Polyphosphate kinase from Rhodobacterales posed a mixed chemical problem: at this site, aromatic and aliphatic side chains lay close to acidic ones. A binder covering such a surface has to shield nonpolar atoms from water while leaving charged groups either solvated or paired.

Target sequence: MIRRALPLLALLGTALSAGGLGAHPHVFVDTGLTLHLDDEARIEAVDVTWAYDEFYSLLVLQDMGLDPDADGVLTPDELRQVEGWDMKWVEGYEGDLYLEGPQDGAVALGPPVPLETRVVEGRLISVHRRPVEPAADAATAVLQAYDPEFYTAYDLTLGVRIAGDAANPLCTVNIDKPDENEAYREARDVMKDFPEDAVGVPLLGHVFAETVTLTCQPAG

The starting design was a helical minibinder of 66 residues: RIKAFFQFRLAYLTKIESLILSLLRRTSDRRGRARLQRYLREVRAGMRETREIIAAIDRGERWWFQ

The predicted pose of the binder on its target:
């Protein structure tokens, strides 16, 4: 069974509340990361692939007046009009990608550089690059993709890889998924502790975030 | 508020339903219509689930996150 198909079905057809969770994201994004390492095994850029779910893709295309017959196929002119559609970030938006370095120090990621936009079977897919300056040591880096308010669910279904030839990798990628039962318990506790008169929504996004780390060999 | 989160979700799905219905009135392509009809069933199921959660919140029930 494919994980990304299950969350989409759970959103539309299954009782997500049956598991005792109050977390119901609105937008689902199949996510991929490509890490660019320099010669000293430091992360200097991250390419982020976002494959949006069918409903959000349909909304975006129709809102832009594209794909009028809703067959999921864009002409070349329509594809050019959609290029970079998701790169107009408002002030304060961090791109839902977080990098920590040594001693849990946050590493700021640079503004997005759009690389690609396409539509496959009615789904919008984009790739953007986040520069990392100064470059972050891969061996101590911790990456997570999540929306703090959990309106968007990011799942690393498209994988995480290191750019370049994999024949002799200096580093390998580890993806740790939270234990499902513990994540559900933590989400429930956050929901129970959320004050009745609080402004905003409970910050559940980190509870379900997958964690990316690298294991690197010493040079030689 | 947790209720506001589900109210926003219901509004979102309602907009998607309206869009799908509008497209079904204008689309004659068989594959496109079949896709839209599948989407319509799925969005309506999500809307029903979301309404039940909102109603449960209004009744003070907590089954939806246990």
């Amino acid at each position: 069974m494919i994980r990304r198909a299950l969350p989409l079905l759970a959103l539309l057809g299954t009782a997500l509340s049956a598991g005792g969770l109050g977390a119901h994201p609105h937008v689902f994004v199949d996510t991929g990361l490509t890490l660019h390492l320099d010669d000293e095994a430091r992360i200097e850029a991250v390419d982020v692939t976002w494959a949006y779910d069918e409903f959000y893709s349909l909304l975006v295309l129709q809102d832009m007046g594209l794909d009028p017959d809703a067959d999921g196929v864009l002409t070349p002119d329509e594809l050019r009009q959609v290029e970079g559609w998701d790169m107009k970030w408002v002030e304060g938006y961090e791109g839902d990608l977080y990098l920590e370095g040594p001693q849990d120090g946050a590493v700021a990621l640079g503004p997005p550089v759009p690389l690609e936009t396409r539509v496959v079977e009615g789904r919008l897919i984009s790739v953007h690059r986040r520069p990392v300056e100064p470059a972050a040591d891969a061996a101590t880096a911790v990456l997570q993709a999540y929306d703090p308010e959990f309106y968007t669910a990011y799942d690393l279904t498209l994988g995480v890889r290191i750019a370049g030839d994999a024949a002799n990798p200096l580093c390998t990628v580890n993806i740790d998924k939270p234990d499902e039962n513990e994540a559900y318990r933590e989400a429930r506790d956050v929901m129970k502790d959320f004050p009745e008169d609080a402004v905003g929504v409970p910050l559940l996004g980190h509870v379900f975030a997958e964690t990316v780390t690298l294991t690197c060999q010493p040079a030689g | 508020r947790i209720k506001a989160f589900f109210q926003f979700r219901l509004a979102y799905l309602t907009k998607i339903e309206s869009l799908i219905l509008s497209l079904l009135r204008r689309t004659s392509d068989r594959r496109g219509r079949a896709r839209l009809q599948r989407y319509l069933r799925e969005v309506r199921a999500g809307m029903r689930e979301t309404r039940e959660i909102i109603a449960a919140i209004d009744r003070g029930e907590r089954w939806w996150f246990q």

All structures and outcomes here were computed, so the comparisons reflect predicted interfaces and not measured affinities. Each mutant was made from, and compared with, the best design up to that point, called the reference.

R1G replaced the binder's N-terminal arginine, whose backbone formed a hydrogen bond with that of target Gly200. The mutant was predicted to bind better than the starting design and became the reference. Gly1 only grazed target Glu196, Ala198 and Gly200, and the binder shifted, bringing its Arg35 against target Asp71. A more flexible terminus may have allowed a better overall fit, although the local contacts did not explain the gain.

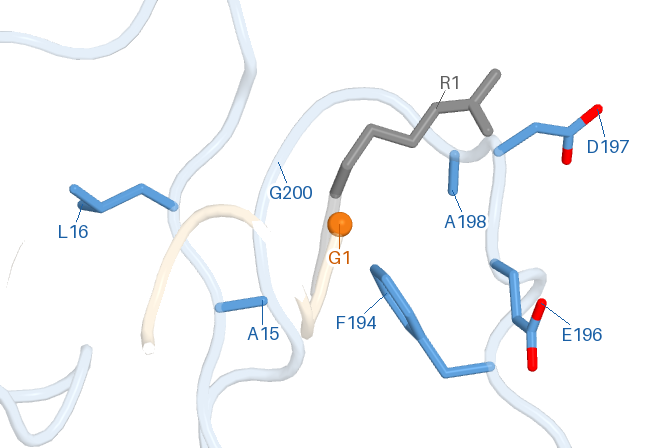
R1G near target Glu196, Ala198 and Gly200, with the old side chain in gray, the new residue in orange and target residues in blue. Each close-up shows one of several predicted models, with close polar atoms joined by dashes; some don't hold up in repeat predictions, and the text doesn't count them.

In the binder's second helix, R35K exchanged an arginine that lay against target Asp71 and hydrogen-bonded to the backbone of target Ala70. The replacement was predicted to be neutral, and Arg35 stayed. Lysine preserved both the hydrogen bond and the positive charge, which probably sufficed beside this acidic loop.

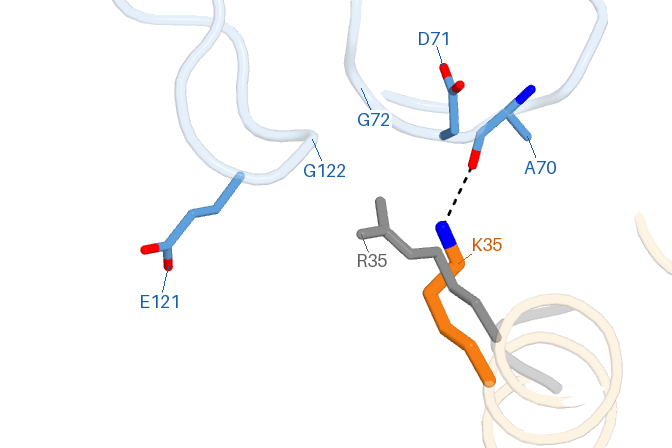
R35K with target Ala70, Asp71 and Glu121.

F8S+T27V altered Phe8 in the binder's first helix and Thr27 in the following loop, neither of which had a consistent target contact in the reference. This mutant scored far above the reference, and both replacements were carried forward. Ser8 formed a hydrogen bond with target His26, while Val27 rested against target Asp69. As the binder moved, its Arg9 also gained a hydrogen bond to the backbone of target Pro25. A small hydroxyl group plausibly suited the histidine, but neither replacement was tested alone, so the credit could not be divided.

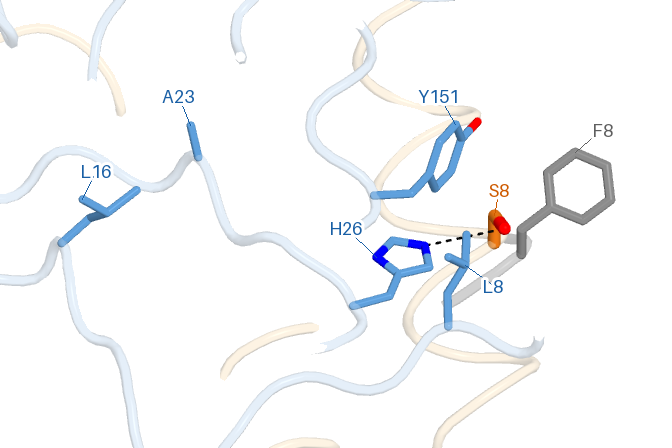
F8S, from F8S+T27V, with target Ala23, His26 and Tyr151.

I16L moved the side-chain branch of a first-helix residue that touched target Phe55 and Leu59. The predicted effect was negative, so Ile16 was retained. Leu16 still reached Phe55 but lost Leu59, and a new salt bridge between binder Lys15 and target Asp63 did not compensate. Because the two isomers are similarly hydrophobic, shape was the likely cause.

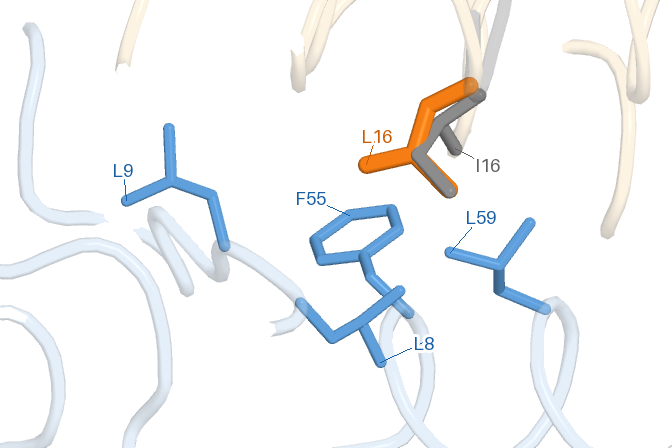
I16L with target Phe55 and Leu59.

Binder Leu36, in the second helix, sat against target Ala70 before the replacement L36T. The mutant was predicted to bind far worse and was discarded. Thr36 hardly reached Ala70, and binder Leu19 came away from target Leu58. The shorter, more polar side chain probably removed a nonpolar support that helped position both helices.

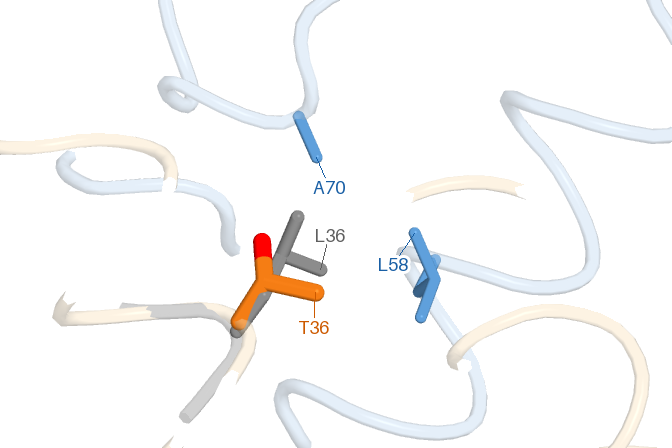
L36T with target Leu58 and Ala70.

One turn along that helix, Y39L replaced a tyrosine that contacted target Glu54, Phe55 and Leu58 and donated a hydrogen bond to Glu54. It was predicted to be beneficial, and Leu39 entered the reference. Leucine kept the contacts with Glu54 and Phe55, while binder Arg35 traded a hydrogen bond to the target backbone at Asp71 for one at Ala70. A smaller aliphatic side chain may have let the helix settle more favorably, outweighing the tyrosine's lost interactions.

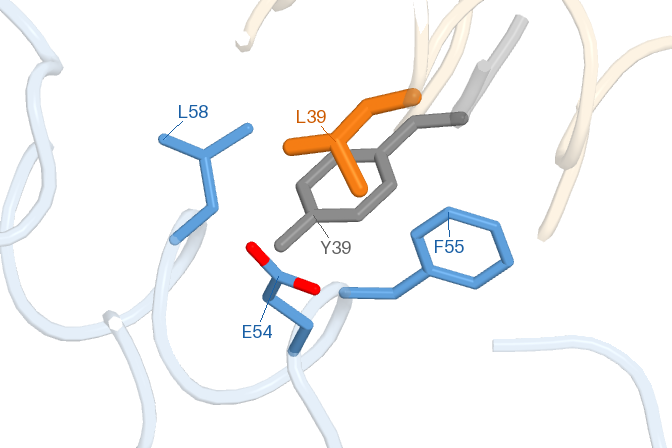
Y39L with target Glu54, Phe55 and Leu58.

K15A shortened a first-helix lysine that only brushed target Leu59. The mutant scored about level with the reference and was not adopted. Ala15 made no lasting contact, suggesting that the long, charged side chain had contributed little.

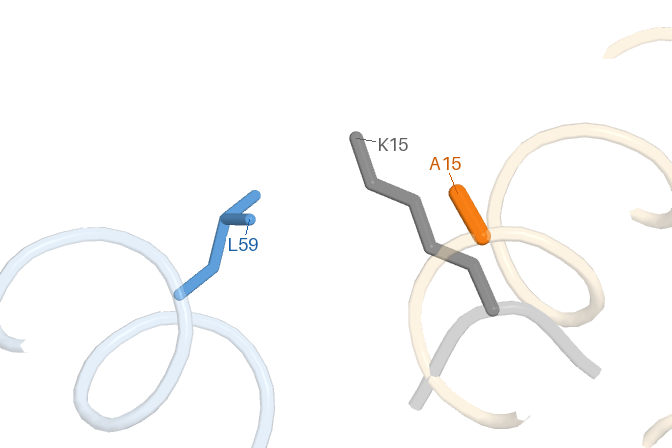
K15A with target Leu59.

R9G removed the side chain of binder Arg9, which lay against target His26. Predicted binding was essentially unchanged, and the arginine remained. Gly9 made only glancing contact with target Ala23 and His26, and binder Phe5 also left His26. These particular contacts with the histidine therefore appeared dispensable.

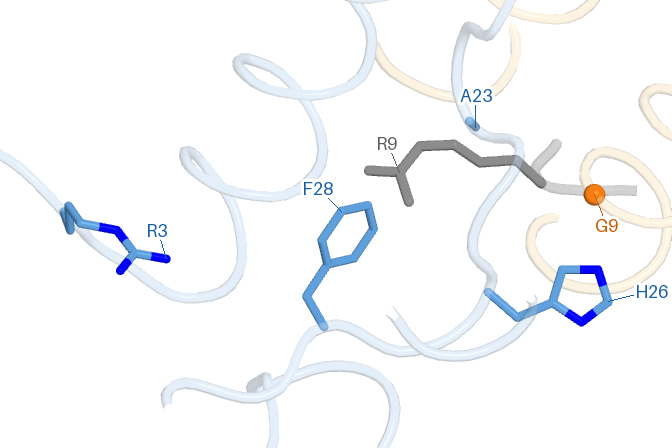
R9G with target Ala23, His26 and Phe28.

I16G+I20F redistributed bulk along the binder's first helix, where Ile16 touched target Phe55 and Leu59 and Ile20 just reached target Leu58. The pair was predicted to be deleterious and was set aside. Phe20 settled against Phe55 and Leu58, but Gly16 kept little contact, and binder Leu19 and Leu23 both lost Leu58. The missing side chain, glycine's low helix propensity or displacement by the new ring could each have contributed.

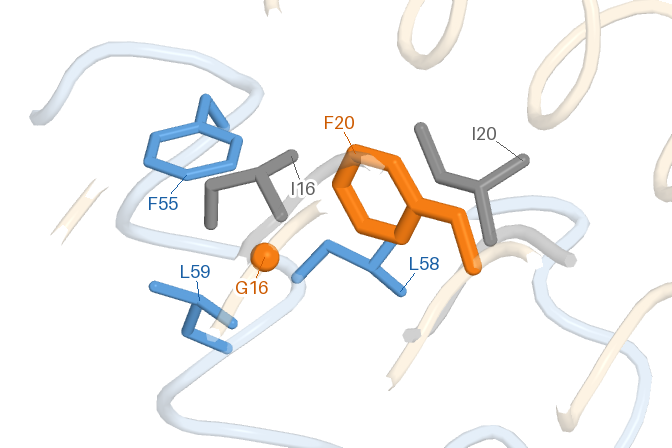
I16G+I20F with target Phe55, Leu58 and Leu59.

F5Y added a hydroxyl group to binder Phe5, a neighbor of target His26. The predicted effect was negligible, leaving the reference unchanged. Tyr5 nevertheless hydrogen-bonded to the backbones of target His24 and Phe150 and touched target His24, Tyr151 and Val201. The cost of taking polar groups out of water may have offset these new interactions.

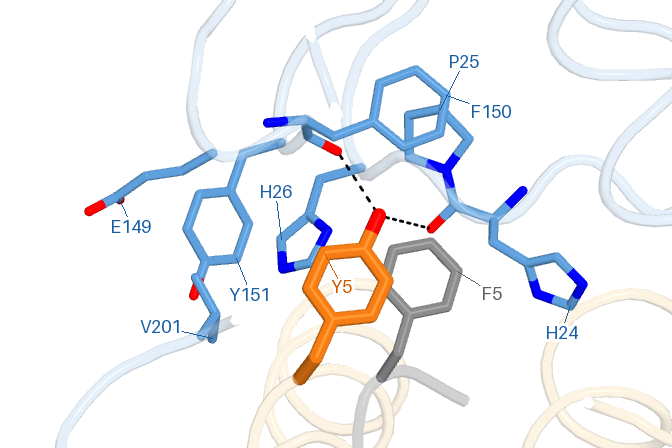
F5Y with target His24, His26, Phe150, Tyr151 and Val201.

L39F put an aromatic ring, this time without a hydroxyl, where binder Leu39 met target Glu54 and Phe55. It scored below the reference, so leucine stayed. Phe39 kept both contacts and added target Leu58, as tyrosine had, while the binder shifted. With both aromatic residues ranking behind leucine, the ring's size or shape seemed a likelier problem than tyrosine's hydroxyl.

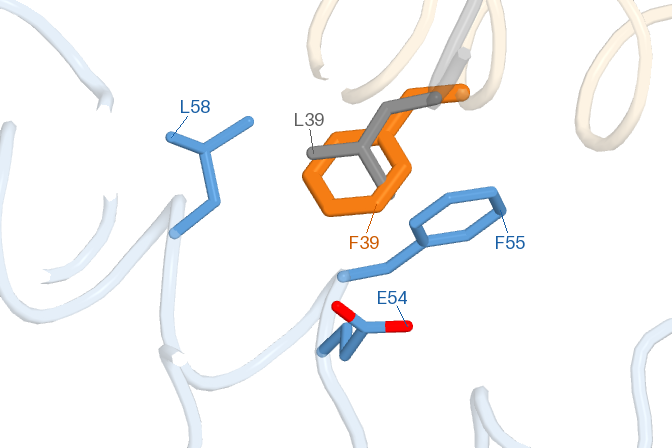
L39F with target Glu54, Phe55 and Leu58.

F6Y modified a first-helix phenylalanine with no persistent partner on the target. It was predicted to be neutral and was not carried forward. Tyr6 found no partner either, consistent with a position outside the working interface.

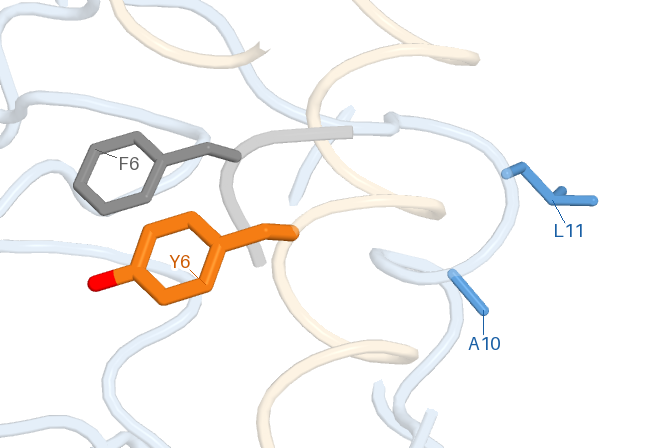
F6Y with target Ala10 and Leu11.

L19V+L39F changed both binder helices: Leu19 had spanned target Leu58, Leu59 and Gln62, and Leu39 had touched target Glu54 and Phe55. The mutant was predicted to bind worse, and both leucines were kept. Val19 retained only Gln62, and Phe39 reached Leu58 while binder Leu23 lost it. Valine was probably too short to cover the target leucines, but L39F was already unfavorable alone, so any separate cost of L19V remained uncertain.

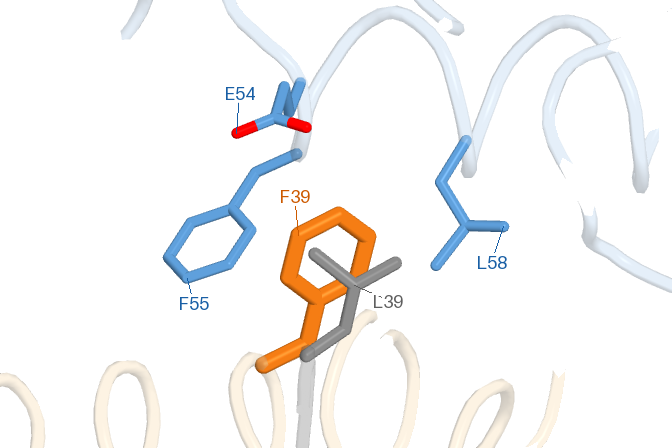
L39F, from L19V+L39F, with target Glu54, Phe55 and Leu58.

R38Y replaced a second-helix arginine that formed a salt bridge with target Glu54. The mutant scored much like the reference, which was retained. Tyr38 only skimmed the glutamate. Surface salt bridges often yield little net energy because water stabilizes the separate charges, which may explain this tolerance.

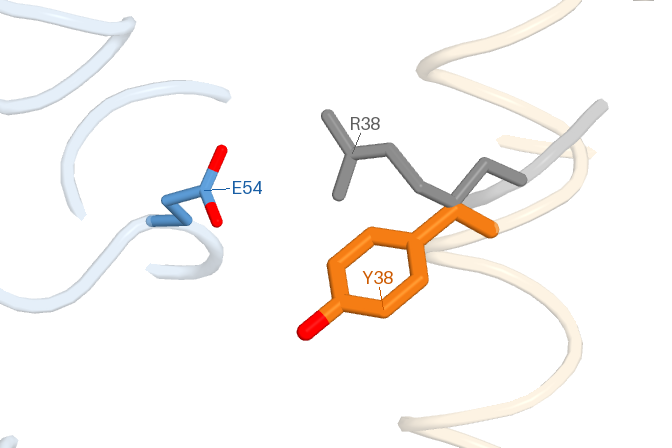
R38Y with target Glu54.

E42Q removed the charge from binder Glu42, which leaned on target Phe55 and lay near the likewise negative target Glu54. No appreciable change in binding was predicted, and Glu42 stayed. Gln42 preserved the Phe55 contact, and the repulsion it relieved had presumably been weak.

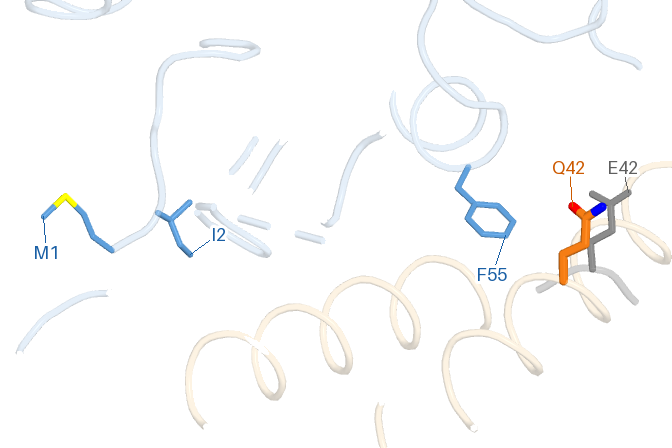
E42Q with target Met1, Ile2 and Phe55.

G46Y placed a large side chain at a second-helix position that had no regular contact with the target. The replacement was predicted to be neutral and was not kept. Tyr46 reached target Phe55, but several binder residues already touched that ring, perhaps leaving little to gain.

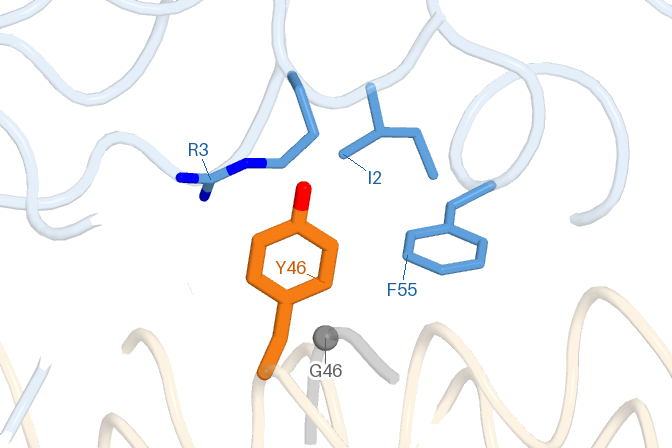
G46Y with target Ile2, Arg3 and Phe55.

K15H introduced an imidazole ring in place of binder Lys15, which lightly touched target Leu59. This mutant scored on a par with the reference and did not replace it. His15 made fuller contact with Leu59, and binder Phe5 reached target Tyr151. Since lysine, alanine and histidine fared alike, the position seemed permissive.

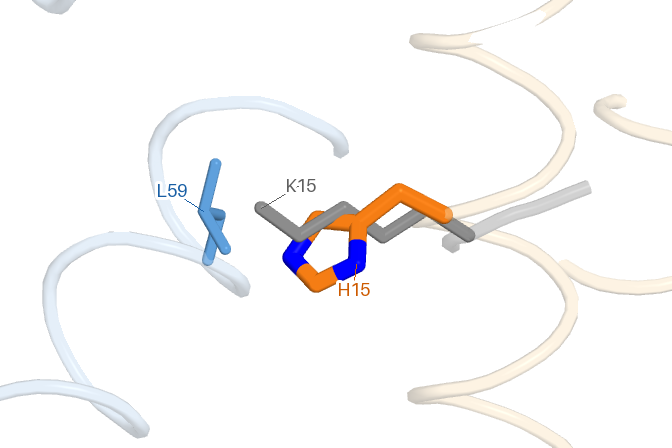
K15H with target Leu59.

The best design overall carried R1G+F8S+T27V+Y39L. It was predicted to bind far better than the starting design, and its interface was modelled with confidence.

Final sequence: GIKAFFQSRLAYLTKIESLILSLLRRVSDRRGRARLQRLLREVRAGMRETREIIAAIDRGERWWFQ

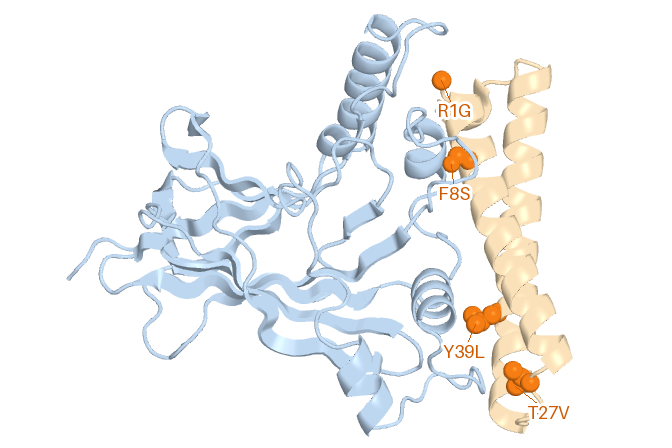
The final complex, with the target in pale blue, the binder in pale orange and the side chains that differ from the start as orange spheres.

The predictions favored a binder that covered target Phe55, Leu58 and Leu59 with well-fitted aliphatic side chains. Isoleucine was preferred at binder position 16 and leucine at 39, with binder Leu13, Leu19, Leu23 and Val43 completing the modelled patch. At target Ala70, the models favored leucine at binder position 36 and accepted either arginine or lysine as a hydrogen-bond donor at 35. They also favored glycine at the binder's N terminus, and Ser8 and Val27 together, the latter lying against target Asp69.

The replacements tried at binder positions 5, 6, 9, 15, 38, 42 and 46 made little predicted difference, even when they added contacts or removed a salt bridge. The changes to avoid, according to the predictions, were an aromatic ring at binder position 39, replacements that weakened the contact between position 16 and target Leu59, and above all a short polar residue such as threonine at 36.